# Refining an antibody against ribonuclease VapC

VapC is a bacterial ribonuclease, and the binder designed against it here was an antibody Fv, a pair of heavy-chain and light-chain variable domains.

Target sequence: MGRPVMKPGYLLDSVILIDHLRGVGPASEWLDKLKEGEAVISVITRAEVLSGGTADEALHARRLCDKFECLPLTGEDATVAAEMRRERHGKLPDALQAAAAKRRGLKLVTRDARGFDEKKEPFVVVPYRLA

Starting design: VH: DVQLQESGPSLVKPSQTLSLTCSVTGDSIKKRHWSWIRKFPGNRLEYMGYVDKDGLSLYNPSLKSRISITRDTSKNQYYLDLNSVTTEDTATYYCANGALEYWGQGTLVTVSA VL: DIVLTQSPATLSVTPGNSVSLSCRASQSIENNLHWYQQKSHESPRLLIKAASTLESGIPSRFSGSGSGTDFTLSINSVETEDFGMYFCQQFKSIIHTFGGGTKLEIK

Modelled complex:
């Protein structure tokens, strides 16, 4: 067995990694405070971060994503996401992110809370604003 | 507290490599992105690229394989190498952090035969 | 590339008057825009982050507005130290681009 692995507390939304890649200081500072293993991403975050830019930018983004364990999405995640989506306006990717975090007892970390209902989803955390 | 200072030659001949150093004080270069920007005569600014906190670099496609940005964390310095320069590379060169909040003073590099 | 077009190229103003500088993007950049001031023989100085957020230490007479493709930097009651170049910069793409600048000069 390798070194002890910290149990994750955070699921990172794509905007956090995208902000870091763009040089947004607060994003980089927040990511630098994470202990090894403290944060994970989902396949949603990985897909969104890798989907833009040139081949060089995608390679760079891939190396960033590879620093985090990448969680698969399951049928149970989809069922919970469907329930969340019926209860509020929102995009399916946001509902899947919220479901994945909620089902695993993780806090969903995002700068953009527009797709989430903070009253029903207290596990959503906004660590910084561009302001 | 964070200070950046460019250094290097002020005159480079065409076809040579332009090489600049940015010395950083007040912060560790291991923690964030570090950038190079240049300002041409006529006030046009161009973002050239960065080296990230893991030592990987990303470049403006306009500069393609001519550019290299590297670093030396033991000296708290990072570097610009621009190959095969022409007179069109005459500019004031700035180093800056990744968020472009802190800039060096700038150094004018003239490319002239 | 995302092209930023600044207008006017030069703006002459008497100190005490107010001005607005325009930056237009070739495609939506949401609020991913910074404004910089550059005086003669100085490096650029960040004024406004993310279209509208005043950087720490910048006088409150500066303000920014807009989103999408149209952005404005406003200076209420221009002071003599405000003359110089003003640039917008987008960070929607990882490789950033700058506008061509507006020169603010004394009338």
């Amino acid at each position: 067995m390798g070194r002890p692995v910290m149990k994750p507390g955070y699921l990172l939304d794509s905007v956090i990694l995208i902000d870091h890649l763009r040089g947004v200081g607060p994003a980089s500072e927040w990511l630098d405070k994470l202990k090894e293993g403290e944060a994970v991403i989902s396949v949603i975050t990985r897909a969104e971060v890798l989907s833009g830019g040139t081949a060089d930018e995608a390679l760079h983004a891939r190396r960033l994503c590879d620093k985090f364990e990448c969680l698969p999405l399951t049928g149970e995640d989809a069922t919970v996401a469907a329930e969340m989506r019926r209860e509020r306006h929102g995009k399916l990717p946001d509902a899947l992110q919220a479901a994945a975090a909620k089902r695993r007892g993780l806090k969903l970390v995002t700068r953009d809370a527009r797709g989430f209902d903070e009253k029903k989803e207290p596990f959503v955390v906004v660590p910084y604003r561009l302001a | 507290d964070v200070q950046l200072q460019e250094s290097g030659p002020s005159l480079v001949k065409p076809s040579q490599t332009l090489s600049l150093t940015c010395s950083v004080t007040g912060d560790s270069i291991k923690k964030r992105h570090w950038s190079w920007i240049r300002k041409f005569p006529g006030n046009r600014l161009e973002y050239m690229g960065y080296v990230d906190k893991d030592g990987l670099s990303l470049y403006n496609p306009s500069l393609k394989s001519r550019i290299s940005i590297t670093r030396d964390t033991s000296k708290n310095q990072y570097y610009l190498d621009l190959n095969s320069v022409t007179t069109e590379d005459t500019a004031t060169y700035y180093c800056a952090n990744g968020a472009l909040e802190y800039w060096g003073q700038g150094t004018l590099v003239t490319v002239s035969a | 590339d995302i092209v930023l077009t600044q207008s006017p190229a030069t703006l002459s103003v008497t100190p005490g008057n107010s001005v607005s500088l325009s930056c237009r993007a070739s495609q939506s950049i949401e609020n991913n825009l910074h404004w910089y001031q550059q005086k003669s023989h100085e490096s650029p100085r960040l004024l406004i982050k993310a279209a509208s957020t005043l950087e720490s230490g910048i006088p409150s007479r500066f303000s920014g507005s807009g989103s999408g493709t149209d952005f404005t930097l406003s200076i209420n009651s221009v002071e003599t130290e405000d003359f110089g170049m003003y640039f917008c910069q987008q960070f929607k793409s990882i490789i950033h681009t700058f506008g061509g600048g507006t020169k603010l000069e004394i009338k």

The site on VapC included helical residues such as His20, Leu21, Arg22, Glu29, Asp56, Glu57, His60, Arg63 and Lys67, along with loop residues such as Gly23, Val24, Leu130 and Ala131. Antibody residues are numbered sequentially along each chain. Every structure and outcome below was computed, and none was confirmed by experiment.

## Heavy-chain serine 57 to arginine, light-chain lysine 92 to leucine

This candidate's predicted binding was far weaker than that of the starting design, the initial running best. Heavy-chain Ser57 had only grazed target His60. Light-chain Lys92 had hydrogen-bonded to target Arg22 through its backbone, despite their like charges. Leucine removed that charge, but the complex could no longer be modelled reliably, leaving the cause unclear.

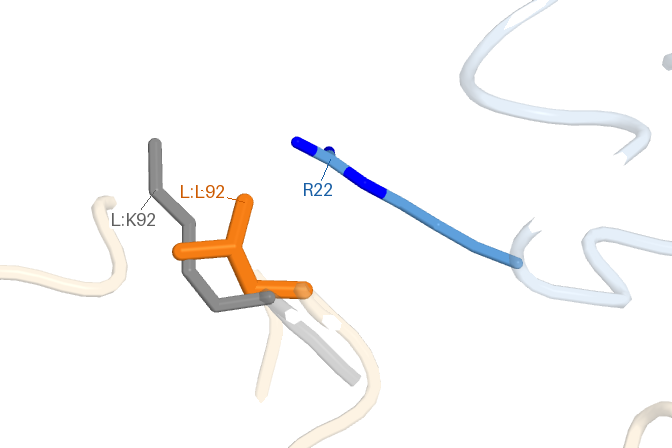
Light-chain lysine 92 to leucine beside target Arg22, laid onto the earlier pose, with the old side chain gray, the new one orange and the target blue. Throughout, dashed lines are the polar contacts of just the one model drawn; the description keeps to bonds found in a majority of the models.

## Heavy-chain aspartate 52 to glutamine, leucine 56 to glutamine and glycine 98 to leucine

Introducing these replacements lowered predicted binding sharply and left the antibody's placement uncertain. Heavy-chain Asp52 had hydrogen-bonded to target His60, Leu56 had rested against target Arg63, and Gly98 had brushed target Gly23. Altered polarity or added bulk could each have disturbed the fit.

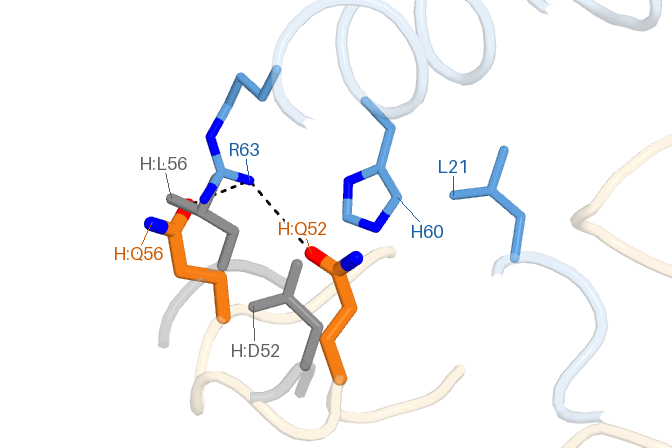
Heavy-chain aspartate 52 and leucine 56, each to glutamine, with target Leu21, His60 and Arg63.

## Heavy-chain tyrosine 50 and aspartate 52 to phenylalanine, light-chain asparagine 32 to serine

This trio was a large loss for predicted binding, with no dependable binding arrangement. Heavy-chain Tyr50 and Asp52 had both hydrogen-bonded to target His60, which phenylalanine side chains cannot do. Losing both polar partners together may have mattered, although light-chain Asn32, lightly touching target Arg22 and Leu130, changed too.

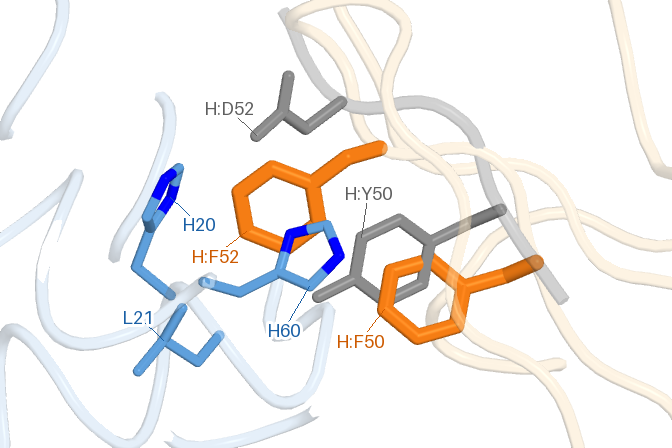
Heavy-chain tyrosine 50 and aspartate 52, each to phenylalanine, with target His20, Leu21 and His60.

## Heavy-chain aspartate 54 to lysine and leucine 58 to methionine

Binding for this candidate was predicted to be far weaker than for the running best, and its orientation was unresolved. Heavy-chain Asp54 had formed a salt bridge with target Lys67, so lysine plausibly turned attraction into repulsion. Heavy-chain Leu58 had lain against target Glu57, and methionine's effect could not be separated out.

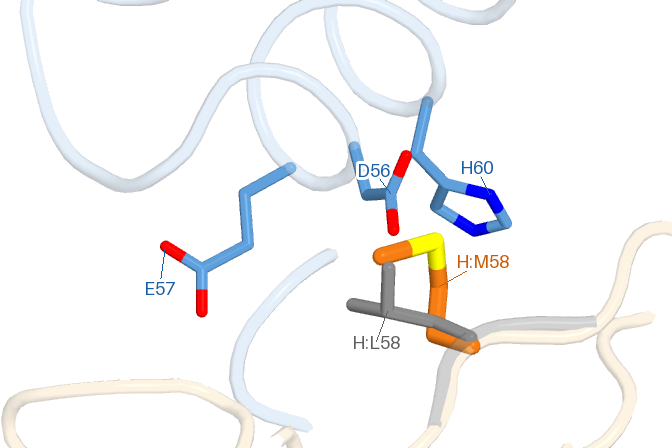
Heavy-chain leucine 58 to methionine, laid onto the earlier pose, with target Asp56, Glu57 and His60.

## Heavy-chain lysine 31 to asparagine, light-chain asparagine 32 to serine and isoleucine 94 to leucine

Introducing these replacements cut predicted binding steeply, again without a trustworthy structure. Heavy-chain Lys31 had skimmed target Asp32, and light-chain Asn32 was similarly peripheral. Light-chain Ile94 had nestled against target Leu21 and Glu57, where leucine's different branching may have fitted poorly. The starting design remained the running best.

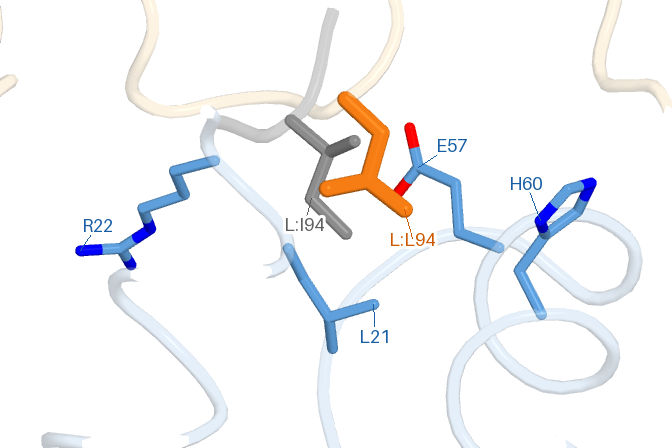
Light-chain isoleucine 94 to leucine, with target Leu21, Arg22, Glu57 and His60.

## Heavy-chain alanine 99 to glycine, light-chain threonine 53 to serine

This pair was a gain for predicted binding and was carried forward. Each replacement removed a methyl group. Heavy-chain Gly99 kept alanine's backbone hydrogen bond to the backbone of target Gly23, and light-chain Ser53 still lay against target Ala131. These unchanged contacts did not explain the improvement.

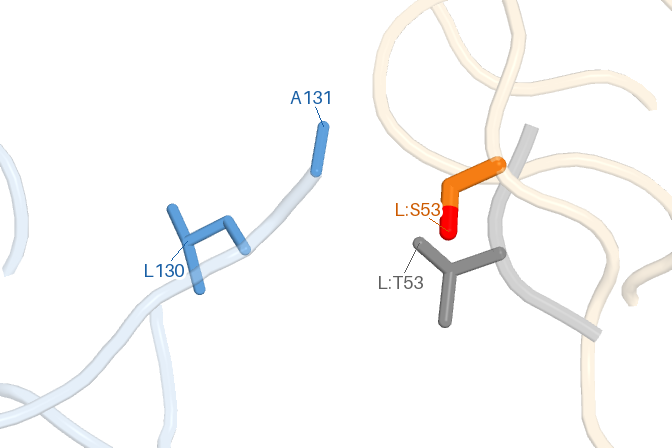
Light-chain threonine 53 to serine, with target Leu130 and Ala131.

## Light-chain serine 53 to threonine and phenylalanine 91 to proline

This candidate was predicted to bind more weakly than the running best. The restored light-chain Thr53 met target Ala131 as serine had. Light-chain Phe91 had made a backbone hydrogen bond to target Arg22, but proline, which constrains the backbone, barely reached that residue. This loss may have outweighed a new backbone bond from light-chain Ile95 to target Glu57.

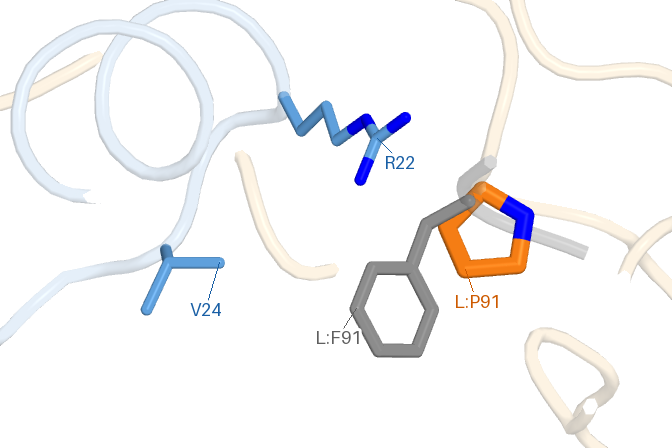
Light-chain phenylalanine 91 to proline, with target Arg22 and Val24.

## Heavy-chain tyrosine 50 to phenylalanine and aspartate 54 to tyrosine, light-chain histidine 96 to lysine

Introducing these replacements raised predicted binding, and all three entered the running best. Heavy-chain Phe50 stayed against target His60 but lost the hydrogen bonds to it and to target Leu21. Heavy-chain Tyr54 traded the salt bridge for packing against target Leu64 and Lys67. Light-chain Lys96 kept histidine's hydrogen bond to the backbone of target Arg22, without the packing.

Nearby, heavy-chain Lys53 met target Asp32 and escaped the like charge of Lys67, which may have helped. Light-chain Ile95 gained a backbone bond to target Glu57, while light-chain Ser53 left target Ala131. No single replacement could be credited.

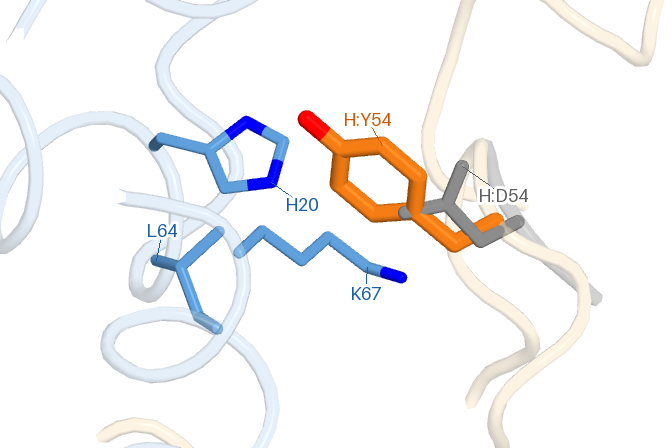
Heavy-chain aspartate 54 to tyrosine, with target His20, Leu64 and Lys67.

## Heavy-chain serine 57 to tyrosine, light-chain lysine 49 to phenylalanine

This pair was a loss for predicted binding. Heavy-chain Tyr57 made a backbone hydrogen bond to target His60, which serine had only grazed. Light-chain Phe49, in the framework, reached target Ala131, whereas lysine had made no lasting contact. The added contacts did not account for the decline.

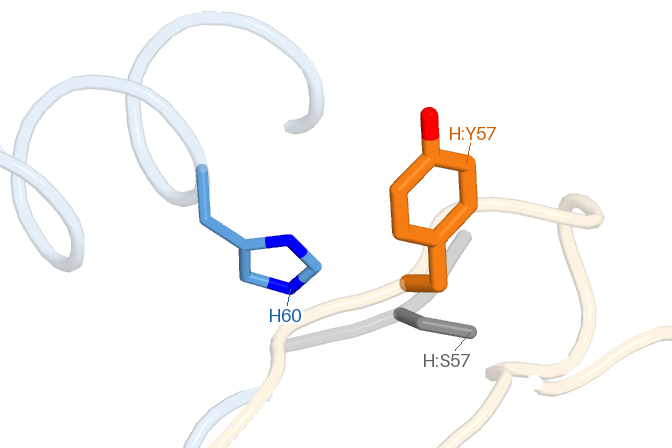
Heavy-chain serine 57 to tyrosine, with target His60.

## Heavy-chain phenylalanine 50 to leucine and aspartate 52 to asparagine

Predicted binding for this candidate was weaker than for the running best. Heavy-chain Leu50 scarcely met target His60, while Asn52 sat against it more fully than aspartate had. Heavy-chain Lys53 also left target Asp32. A flat aromatic ring at position 50 may suit the histidine better, though the lost charge at 52 could also have mattered.

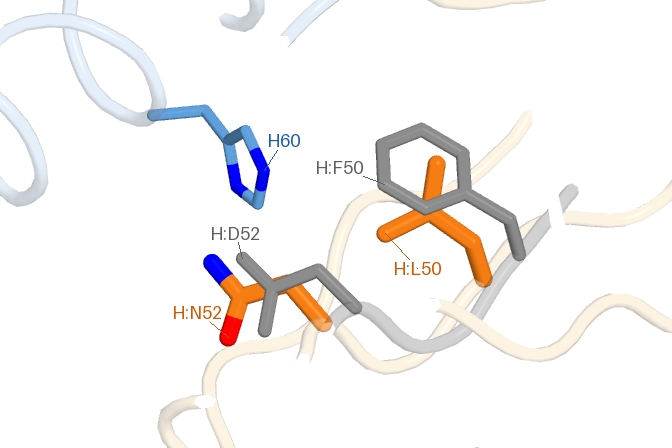
Heavy-chain phenylalanine 50 to leucine and aspartate 52 to asparagine, with target His60.

## Heavy-chain leucine 58 to asparagine, light-chain serine 93 to glycine

Introducing this pair lowered predicted binding greatly. Heavy-chain Leu58 had spanned target Asp56, Glu57 and His60, but asparagine retained only His60. Even charged residues offer carbon surfaces that leucine can cover, and that coverage was probably missed. Light-chain position 93 remained marginal, brushing target Glu57 and now Arg22, although glycine may have loosened its loop.

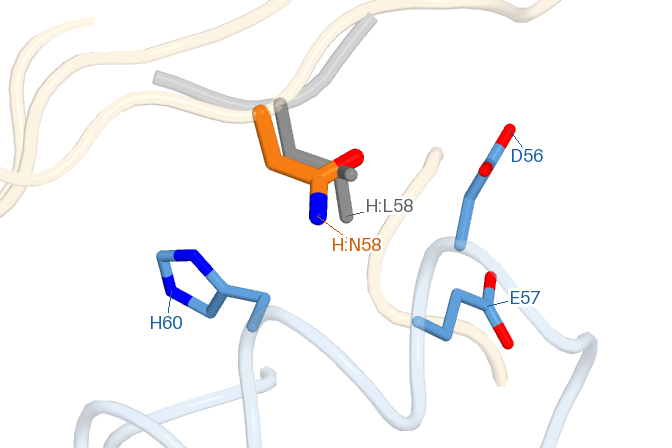
Heavy-chain leucine 58 to asparagine, with target Asp56, Glu57 and His60.

## Light-chain asparagine 32 to leucine

This lone replacement was a gain for predicted binding and joined the running best. Asparagine had just touched target Arg22, and leucine lightly touched Leu130 too. Light-chain Phe91 regained contact with target Val24, while light-chain Ile95 lost its bond to target Glu57. A nonpolar side chain seemed to suit this hydrophobic corner, consistent with the poor showing of both Ser32 candidates.

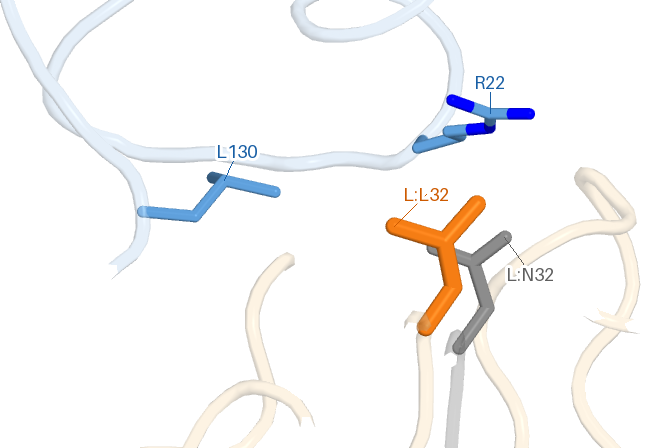
Light-chain asparagine 32 to leucine, with target Arg22 and Leu130.

## Heavy-chain histidine 33 to glutamine and tyrosine 54 to aspartate

This candidate's predicted binding was stronger than that of the running best, which it replaced. Heavy-chain His33 had hydrogen-bonded to the backbone of target His20 and leaned on His20 and Gly23, whereas glutamine only skimmed the stretch from His20 to Gly23. Heavy-chain Asp54 restored the salt bridge to target Lys67 in place of tyrosine's packing. That charge pairing was a plausible contributor, but was not isolated.

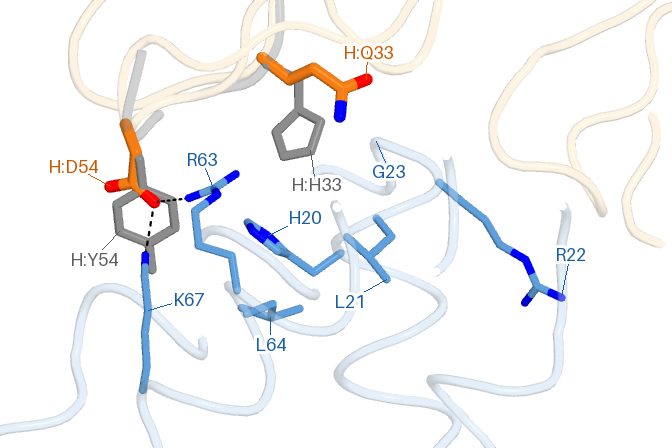
Heavy-chain histidine 33 to glutamine and tyrosine 54 to aspartate, with target His20 through Gly23, Arg63, Leu64 and Lys67.

## Heavy-chain isoleucine 29 to valine and phenylalanine 50 to tyrosine

Introducing this pair left predicted binding about the same, and neither replacement was kept. Heavy-chain position 29 made no sustained target contact either way, and Tyr50 lay against target His60 as phenylalanine had. Heavy-chain Ser57 gained a backbone hydrogen bond to His60 while heavy-chain Asp52 lost its own bond, perhaps an even trade.

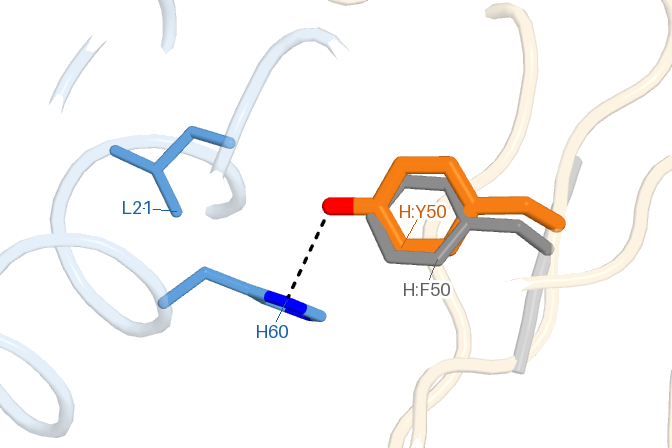
Heavy-chain phenylalanine 50 to tyrosine, with target Leu21 and His60.

## The final design

The best design carried heavy-chain Gln33, Phe50 and Gly99 with light-chain Leu32, Ser53 and Lys96. Its interface was confidently modelled, and its predicted binding was far stronger than at the start.

Final design: VH: DVQLQESGPSLVKPSQTLSLTCSVTGDSIKKRQWSWIRKFPGNRLEYMGFVDKDGLSLYNPSLKSRISITRDTSKNQYYLDLNSVTTEDTATYYCANGGLEYWGQGTLVTVSA VL: DIVLTQSPATLSVTPGNSVSLSCRASQSIENLLHWYQQKSHESPRLLIKAASSLESGIPSRFSGSGSGTDFTLSINSVETEDFGMYFCQQFKSIIKTFGGGTKLEIK

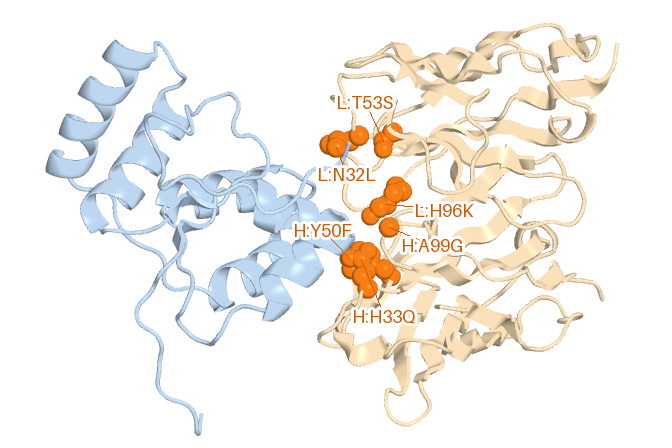
The final complex, with the target pale blue, the binder pale orange and side chains differing from the start as orange spheres.

## What VapC wants from a binder

The predictions favored hydrogen bonds to the target's Arg22–Gly23 segment, made by the backbones of light-chain Phe91 and Lys92 and heavy-chain Gly99, and by light-chain Lys96. Target His60 was best served by an aromatic ring at heavy-chain 50 with aspartate at 52. Complementary charges completed the rim, where heavy-chain Arg32, Asp54 and Lys64 paired with target Glu29, Lys67 and Asp56, respectively.

Nonpolar side chains were favored at heavy-chain Leu56 and Leu58, against target Arg63 and Glu57, and at light-chain Leu32, Phe91 and Ile94, near target Leu130, Val24 and Leu21.

The predictions argued against positive charge at heavy-chain 54, bulk at heavy-chain 57, asparagine at heavy-chain 58, proline at light-chain 91 and stripping away both polar partners of target His60. Those warnings remain tentative, since each came from a candidate with several replacements.